An antibody Fv against the ethanolamine utilization protein EutN

The binder covered a face of the bacterial protein EutN made of largely hydrophobic strands, bordered by loops, a short helix and a charged C-terminal tail. All structures and effects on binding described here were computed predictions, and none was measured.

Target sequence: MILARVVGNVFCTIKHPALTGCRLLRVAPENGGPELVAVDIVRAGPGDLVIVQNEGNAARQITGREDIPARQVIVGVVDSIHREA

Starting heavy and light chains: VH: DVQLQESGPSLVKPSQTLSLTCSVTGDSESVILWSWIRKFPGNRLEYMGYVLSKGYIYYNPSLKSRISITRDTSKNQYYLDLNSVTTEDTATYYCANILNMYWGQGTLVTVSA VL: DIVLTQSPATLSVTPGNSVSLSCRASQSVFLVLHWYQQKSHESPRLLIKFAWFLQSGIPSRFSGSGSGTDFTLSINSVETEDFGMYFCQQYRLGRATFGGGTKLEIK

The two are predicted to dock like this:
Amino acid sequence: MILARVVGNVFCTIKHPALTGCRLLRVAPENGGPELVAVDIVRAGPGDLVIVQNEGNAARQITGREDIPARQVIVGVVDSIHREA
Amino acid sequence: DVQLQESGPSLVKPSQTLSLTCSVTGDSESVILWSWIRKFPGNRLEYMGYVLSKGYIYYNPSLKSRISITRDTSKNQYYLDLNSVTTEDTATYYCANILNMYWGQGTLVTVSA
Amino acid sequence: DIVLTQSPATLSVTPGNSVSLSCRASQSVFLVLHWYQQKSHESPRLLIKFAWFLQSGIPSRFSGSGSGTDFTLSINSVETEDFGMYFCQQYRLGRATFGGGTKLEIK
Repeated sequence: MILARVVGNVFCTIKHPALTGCRLLRVAPENGGPELVAVDIVRAGPGDLVIVQNEGNAARQITGREDIPARQVIVGVVDSIHREA
Repeated sequence: DVQLQESGPSLVKPSQTLSLTCSVTGDSESVILWSWIRKFPGNRLEYMGYVLSKGYIYYNPSLKSRISITRDTSKNQYYLDLNSVTTEDTATYYCANILNMYWGQGTLVTVSA
Repeated sequence: DIVLTQSPATLSVTPGNSVSLSCRASQSVFLVLHWYQQKSHESPRLLIKFAWFLQSGIPSRFSGSGSGTDFTLSINSVETEDFGMYFCQQYRLGRATFGGGTKLEIK
């Protein structure tokens, strides 16, 4: 898993019944490196700090489906930011 | 696989600090969220808080100034400190990563004079 | 904070019958709702993640449905091993909360 920022949408129709109302988002990893495309199952917003399951094919592993157009999944939104001292 | 194991005292006196350790073994590099959960007598679960890999923290407001969650990455351990305990803090304490769905076995801590 | 209300508090069922357990959220959690089973003296066991998705190793008689504020865990043809406590849990805003639980017991 990694921390990332939501930087935009990918305009794509997801026809999987379990993912109706879900979308693909572009996310920028906090540690640097290239942007990822992830399935948004948490309804994150632009600029949100999110937790991404990026190991293996997380979309397939979480859903049990092979027809998902992305491999990564946003699994959480970080609401509070209080850094340890 | 990731395994979590709680350790610490089973009895703490009122007004003292409850201190617990969670030891993380296995694929610890996949874990970015370190959290504590407790189960009261009567089966109520309370999410106590977490710390993330980048130092982001959340503490349940009901515990706010009493709780500290910290970690030592060199030991693959993270810690709970709960100050000024009362008998109402008697519970089974779990270390958990609810995003990766891993839970420790739990440790019962009794607060009694 | 997001309050999760589970109903009923206790559900008595004869093995072989089907049941549904309810979890209602005080505000929308979209799909970020998980279901756990906890038997006496055991750690919670994840059954359903993200409202709908069956966890690996969980029998297919378990299923989840709902989104937003109203969620259901269904057990088709309850087996004797299914008796215990069931909790819903949300993590929509990075702040986990748990429901009060439903006890599933033999009728």

Residues were numbered sequentially along each chain, without a standard antibody scheme. Each trial was made on the best design so far and compared with it.

The first trial combined heavy-chain Y56L with light-chain L31Y. Y56, in CDR-H2, had rested against target L3, L49, I81 and R83 and hydrogen-bonded to E30 and R83, while L31, in CDR-L1, had grazed target A18, C22 and I41. The variant lost predicted affinity and was set aside. It could not be placed reliably on the target. Leucine cannot make side-chain hydrogen bonds, which may have mattered, although the larger tyrosine could also have been responsible.

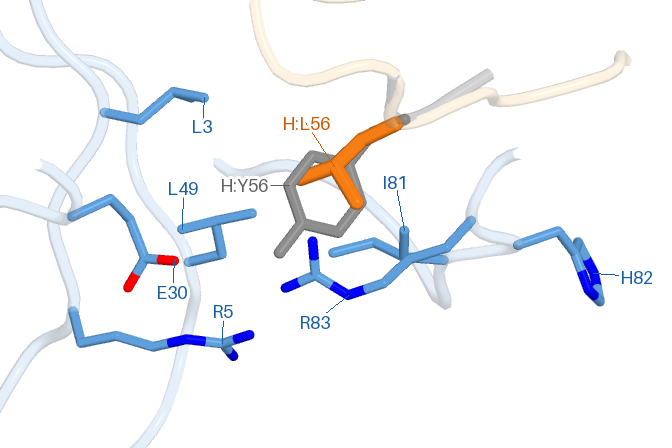
Heavy-chain Y56L near target L3, E30, L49 and R83, with the old side chain gray, the new one orange and the target's residues blue. Here and below, any dashes link polar atoms that lie close in one sampled model; the text counts only contacts that most of the models share.

The second trial paired heavy-chain G55R, in CDR-H2, with light-chain V32A, in CDR-L1. G55 had made a backbone hydrogen bond with target E84, and V32 had leaned on target V42. Relative to the starting design, predicted affinity was maintained, and the pair was not kept. R55 formed a salt bridge with target E30 and a backbone bond with A85, while A32 only brushed target I41, V42 and V75. Gains and losses may have cancelled.

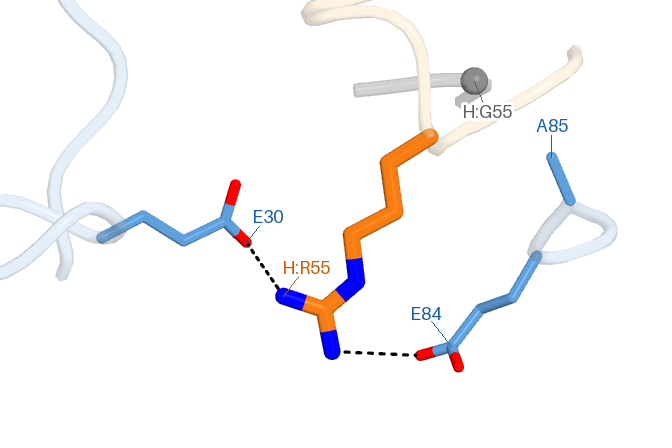
Heavy-chain G55R with target E30, E84 and A85.

The third trial made light-chain L31P and K49R. L31 had lain lightly against target A18, C22 and I41, and the framework residue K49 had no stable contact. Under these replacements, predicted affinity went down sharply, and both were dropped. No dependable binding mode emerged. Proline restricts the backbone and may have distorted CDR-L1, but its effect was not isolated.

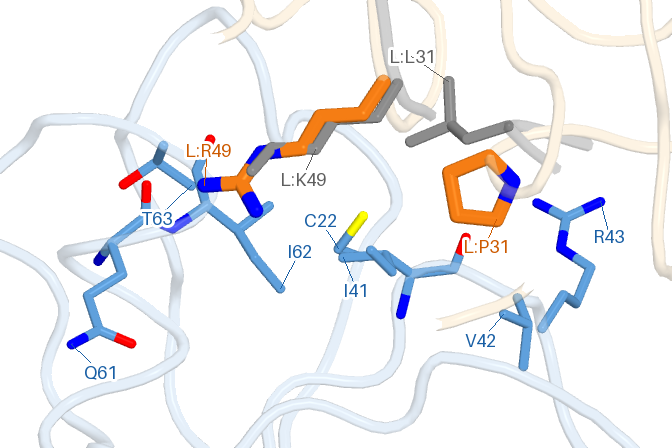
Light-chain L31P and K49R, overlaid on the earlier design's pose, near target C22, I41 and I62.

The fourth trial joined heavy-chain N100G, in CDR-H3, to light-chain F53Y, in CDR-L2. N100 had touched target M1, and F53 had covered target A18, I62 and T63. Once these were made, the modelled interaction was undermined, and the starting design stayed. The variant's placement was uncertain, so contacts could not explain the loss.

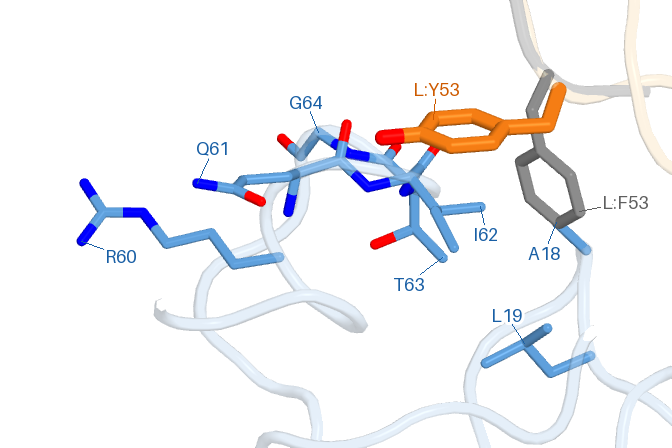
Light-chain F53Y, overlaid on the earlier design's pose, near target A18, I62 and T63.

The fifth trial combined heavy-chain G55R with light-chain F53V, altering the backbone partner of target E84 and the ring over target A18, I62 and T63. Swapped into the starting design, the pair boosted predicted binding and was carried forward. R55 again paired with target E30 and A85. V53 only skimmed target Q61 and I62, but light-chain W52 left target A18 to lie against I62 and G64 and hydrogen-bond to the I62 backbone. Since G55R had brought no net gain alongside V32A, the smaller valine may have contributed by letting CDR-L2 settle against the helix.

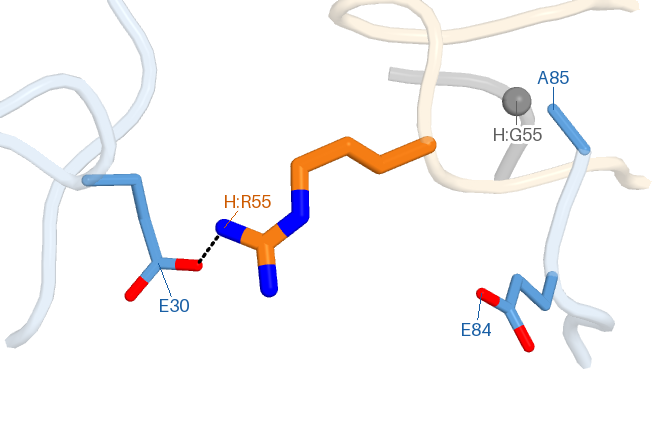
Heavy-chain G55R beside target E30, E84 and A85.

The sixth trial introduced light-chain V32W and R92I. V32 had grazed target I41, V42 and V75, while R92, in CDR-L3, had lain against target V42 and shared a backbone bond with V77. In their presence, predicted binding appeared greatly diminished, and neither was kept. The complex had no reliable arrangement. Tryptophan may have been too large for the space, and isoleucine lacked arginine's polar reach.

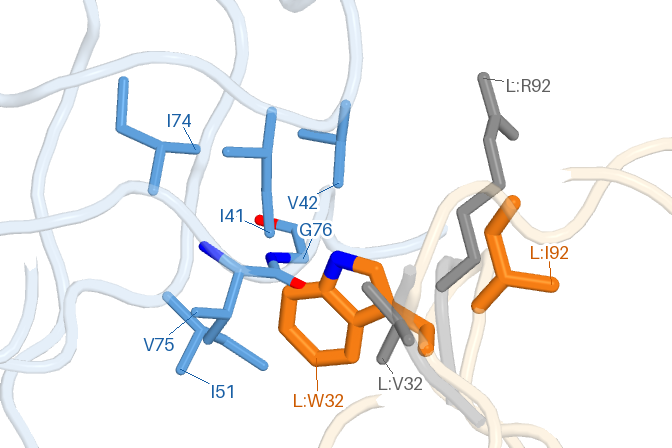
Light-chain V32W and R92I, overlaid on the earlier design's pose, near target I41, V42 and V75.

The seventh trial made heavy-chain I57F and light-chain R95M. I57, in CDR-H2, had a backbone bond with target R83 and touched E84 and A85, while R95, in CDR-L3, had a salt bridge with target D79. The result was a loss of predicted affinity, and the pair was discarded. F57 bonded to and rested on target H82 instead, M95 found no lasting partner, and heavy-chain R55 lost its bridge to target E30. The missing charge pairs were a plausible cause.

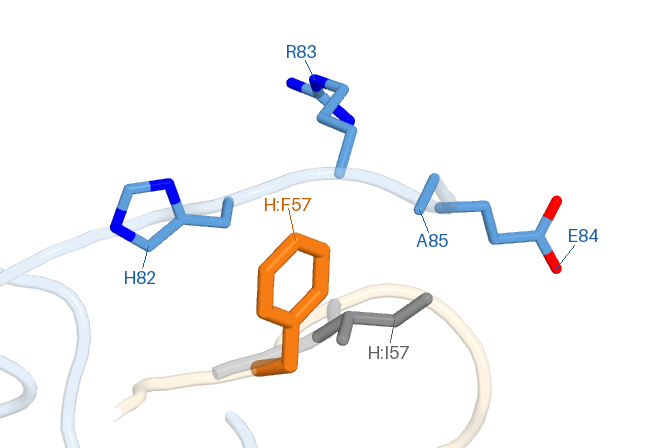
Heavy-chain I57F with target H82, R83, E84 and A85.

The eighth trial changed CDR-L2 with light-chain F50L and W52S. F50 had covered target I62 and V75, and W52 had engaged target I62 and G64. Against the best design so far, predicted affinity decreased greatly, and both were left behind. The variant could not be positioned with confidence. Removing both aromatic rings probably left too little nonpolar surface against the helix.

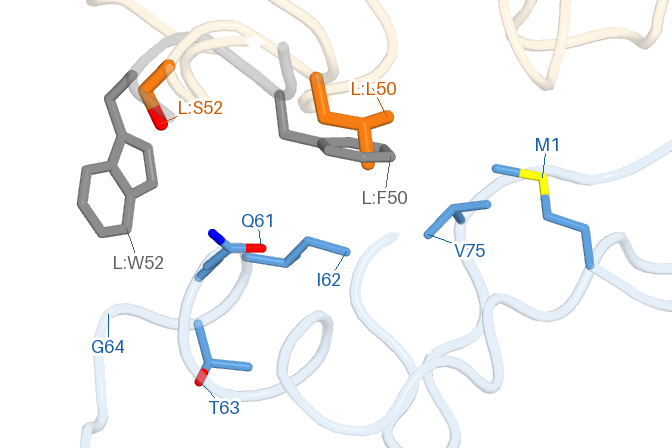
Light-chain F50L and W52S near target I62, G64 and V75.

The ninth trial paired light-chain V32A with G94V, in CDR-L3. V32 had brushed target I41, V42 and V75, and G94 had offered only a backbone bond to target V77. Under these replacements, predicted affinity went up, and both were adopted. V94 kept that bond and nestled against target I51, G76 and V78, while A32 remained marginal. Light-chain R92 also gained a hydrogen bond to the target R43 backbone. Valine suits strand-like backbones and probably filled a hydrophobic gap, although it was never tested alone.

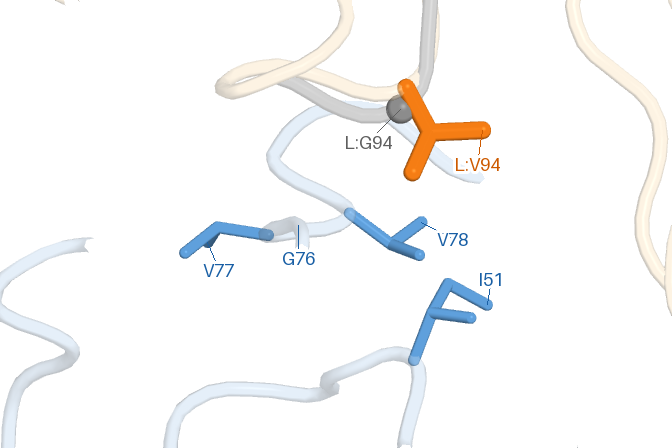
Light-chain G94V with target I51, G76, V77 and V78.

The tenth trial made light-chain W52N and V53I. W52 had bonded to the target I62 backbone and touched G64, and V53 had rested on target Q61. With both made, the modelled interaction was preserved, and the best design so far remained. N52 had no persistent contact, whereas I53 reached target Q61 and I62. Either isoleucine compensated or the tryptophan had contributed little.

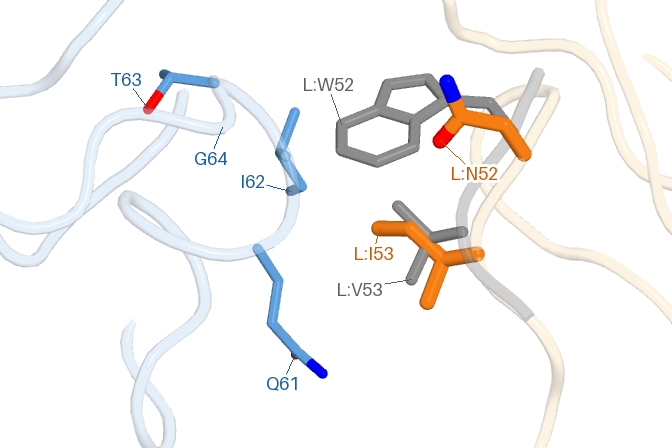
Light-chain V53I and W52N near target Q61, I62 and G64.

The eleventh trial combined heavy-chain L99F, in CDR-H3, with light-chain Y91S, in CDR-L3. L99 had touched target M1 and I51, and Y91 had lain on target V75. Swapped in, the pair boosted predicted binding and was retained. F99 spanned target M1, I51, V75 and G76, while S91 only grazed the last two. The replacements may have cooperated, with serine vacating room for a ring better placed on the hydrophobic strands.

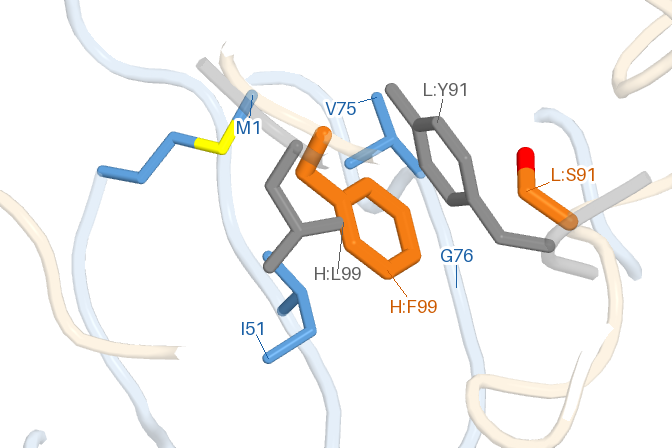
Heavy-chain L99F and light-chain Y91S with target M1, I51, V75 and G76.

The twelfth trial joined heavy-chain I32T, in CDR-H1, to light-chain F50Y. I32 had covered target M1, I2 and L3, and F50 target I41, I62 and V75. In their presence, predicted binding appeared unaffected, and they were not adopted. Y50 kept the same partners. T32 lost its hold, but heavy-chain V31 took up target M1 and L3, perhaps making up the difference.

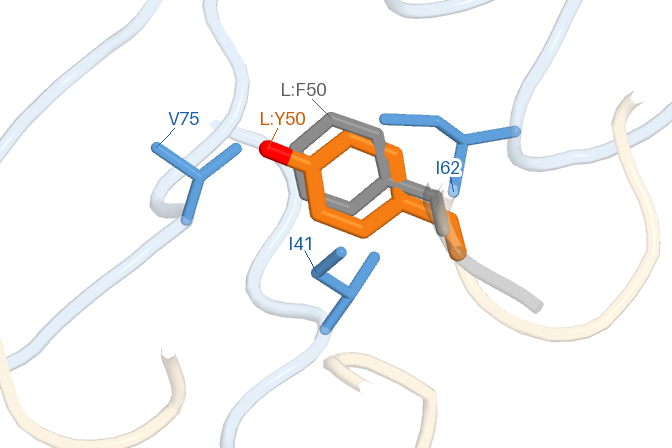
Light-chain F50Y with target I41, I62 and V75.

The thirteenth trial made heavy-chain L52I and R55K, both in CDR-H2. L52 had touched target L3 and I51, while R55 had salt bridges with target E30 and E84 and a backbone bond with A85. Predicted affinity came out at parity, and the pair was not kept. I52 contacted target L3 and V78. K55 lost the bridges, bonded to the target E84 backbone and approached the like-charged R83, suggesting that those bridges were dispensable here.

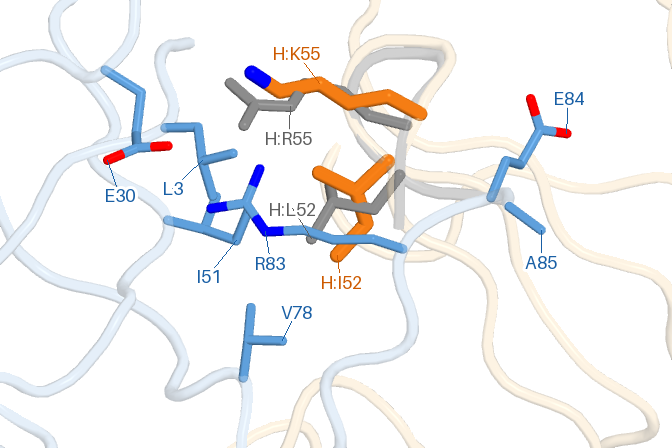
Heavy-chain R55K and L52I near target L3, E30, V78 and E84.

The fourteenth trial paired heavy-chain Y56R with light-chain W52S. Y56 had rested on target L3, L49 and H82 and hydrogen-bonded to E30, while W52 had engaged target Q61, I62 and G64. Relative to the best design so far, predicted affinity was maintained, and neither was carried forward. R56 still touched target L49 and H82 and formed a salt bridge with E30, though near the positive R5. S52 made no stable contact. Its tolerance here pointed to F50L, alone or in combination, as the likelier problem in the eighth trial.

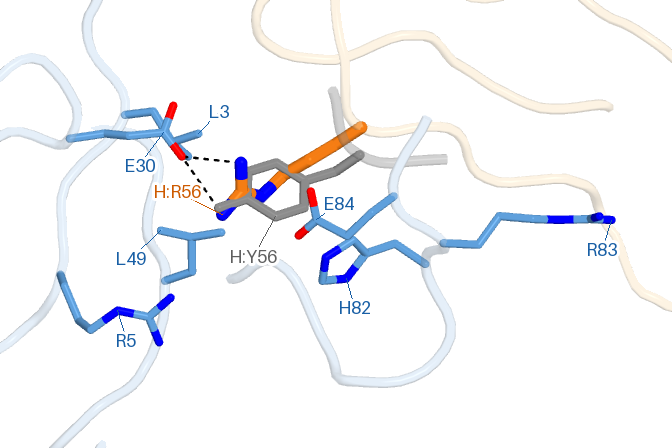
Heavy-chain Y56R with target R5, E30, L49 and H82.

The fifteenth trial introduced light-chain F50M and R92F. F50 had covered target I41, I62 and V75, while R92 had touched target V42 and hydrogen-bonded to the backbones of V42, R43 and V77. Under these replacements, predicted affinity went down steeply, and both were rejected. M50 kept the same neighbors. F92 lay on target V42 and V77 and retained the V77 bond, but lost those to V42 and R43. A phenyl ring cannot donate hydrogen bonds to backbone carbonyls, a likely cost, though losing the ring at light-chain position 50 may also have counted.

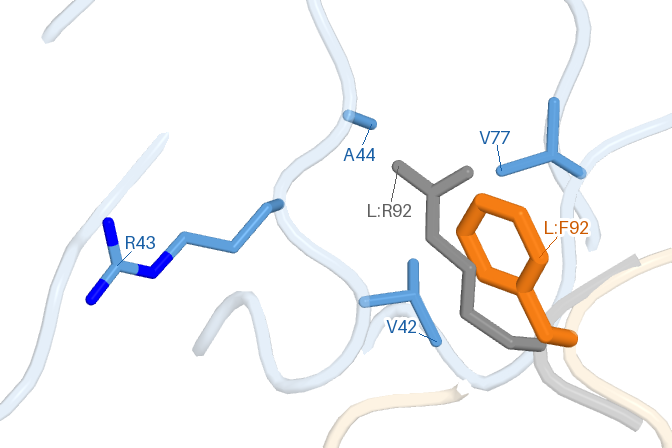
Light-chain R92F with target V42, R43 and V77.

The sixteenth trial made heavy-chain Y59I, in CDR-H2, and light-chain R95K. Y59 had no regular contact, and R95 had lain against target D79 in a salt bridge. Once these were made, the modelled interaction was preserved, and the design was left unchanged. I59 just reached target R83, and K95 kept the bridge, suggesting that either positive side chain could serve.

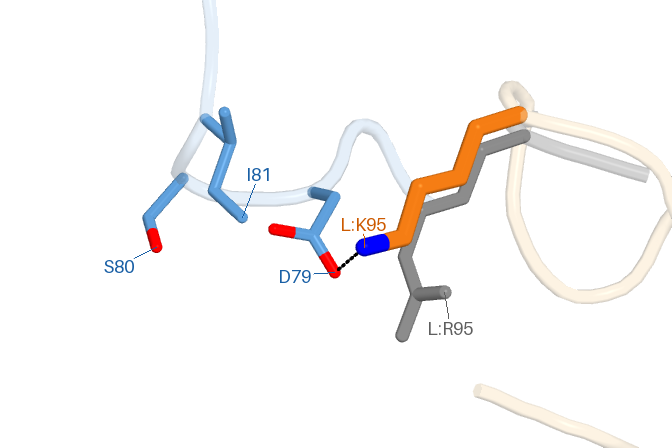
Light-chain R95K with target D79, S80 and I81.

The best design overall came from the eleventh trial and carried heavy-chain G55R and L99F with light-chain V32A, F53V, Y91S and G94V. Its interface was modelled with confidence, and its predicted binding was far better than that of the starting design.

Final sequences: VH: DVQLQESGPSLVKPSQTLSLTCSVTGDSESVILWSWIRKFPGNRLEYMGYVLSKRYIYYNPSLKSRISITRDTSKNQYYLDLNSVTTEDTATYYCANIFNMYWGQGTLVTVSA VL: DIVLTQSPATLSVTPGNSVSLSCRASQSVFLALHWYQQKSHESPRLLIKFAWVLQSGIPSRFSGSGSGTDFTLSINSVETEDFGMYFCQQSRLVRATFGGGTKLEIK

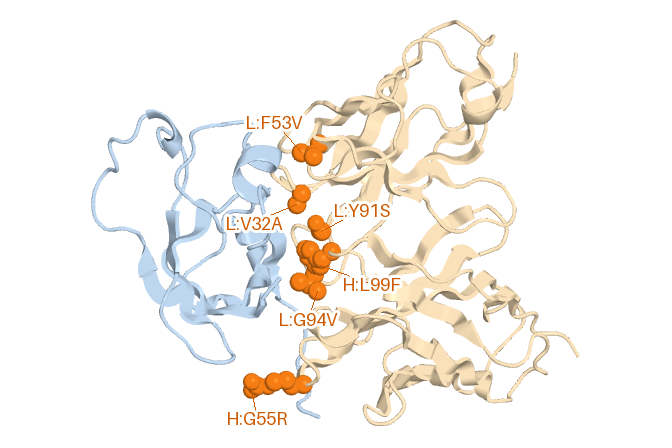
The whole final complex, with the target pale blue, the binder pale orange and side chains differing from the start as orange spheres.

The predictions favored hydrophobic cover of target M1, I51 and V75 through V78, supplied by heavy-chain F99 and light-chain V94 with small residues at light-chain positions 32 and 91. They also favored an aromatic ring at light-chain position 50 against target I41, I62 and V75, arginine at light-chain 92 for the target V42 and R43 backbone, and a positive charge at light-chain 95 for target D79. Heavy-chain 56 accepted long side chains with polar ends toward target E30, while light-chain 52 tolerated small polar ones, and light-chain 53 suited valine or isoleucine.

Because every trial changed two residues, these preferences remained inferences. The changes to avoid, on the same evidence, were tyrosine or proline at light-chain 31, great bulk at light-chain 32, loss of the ring at light-chain 50, and nonpolar replacements at heavy-chain 56 or light-chain 92 and 95.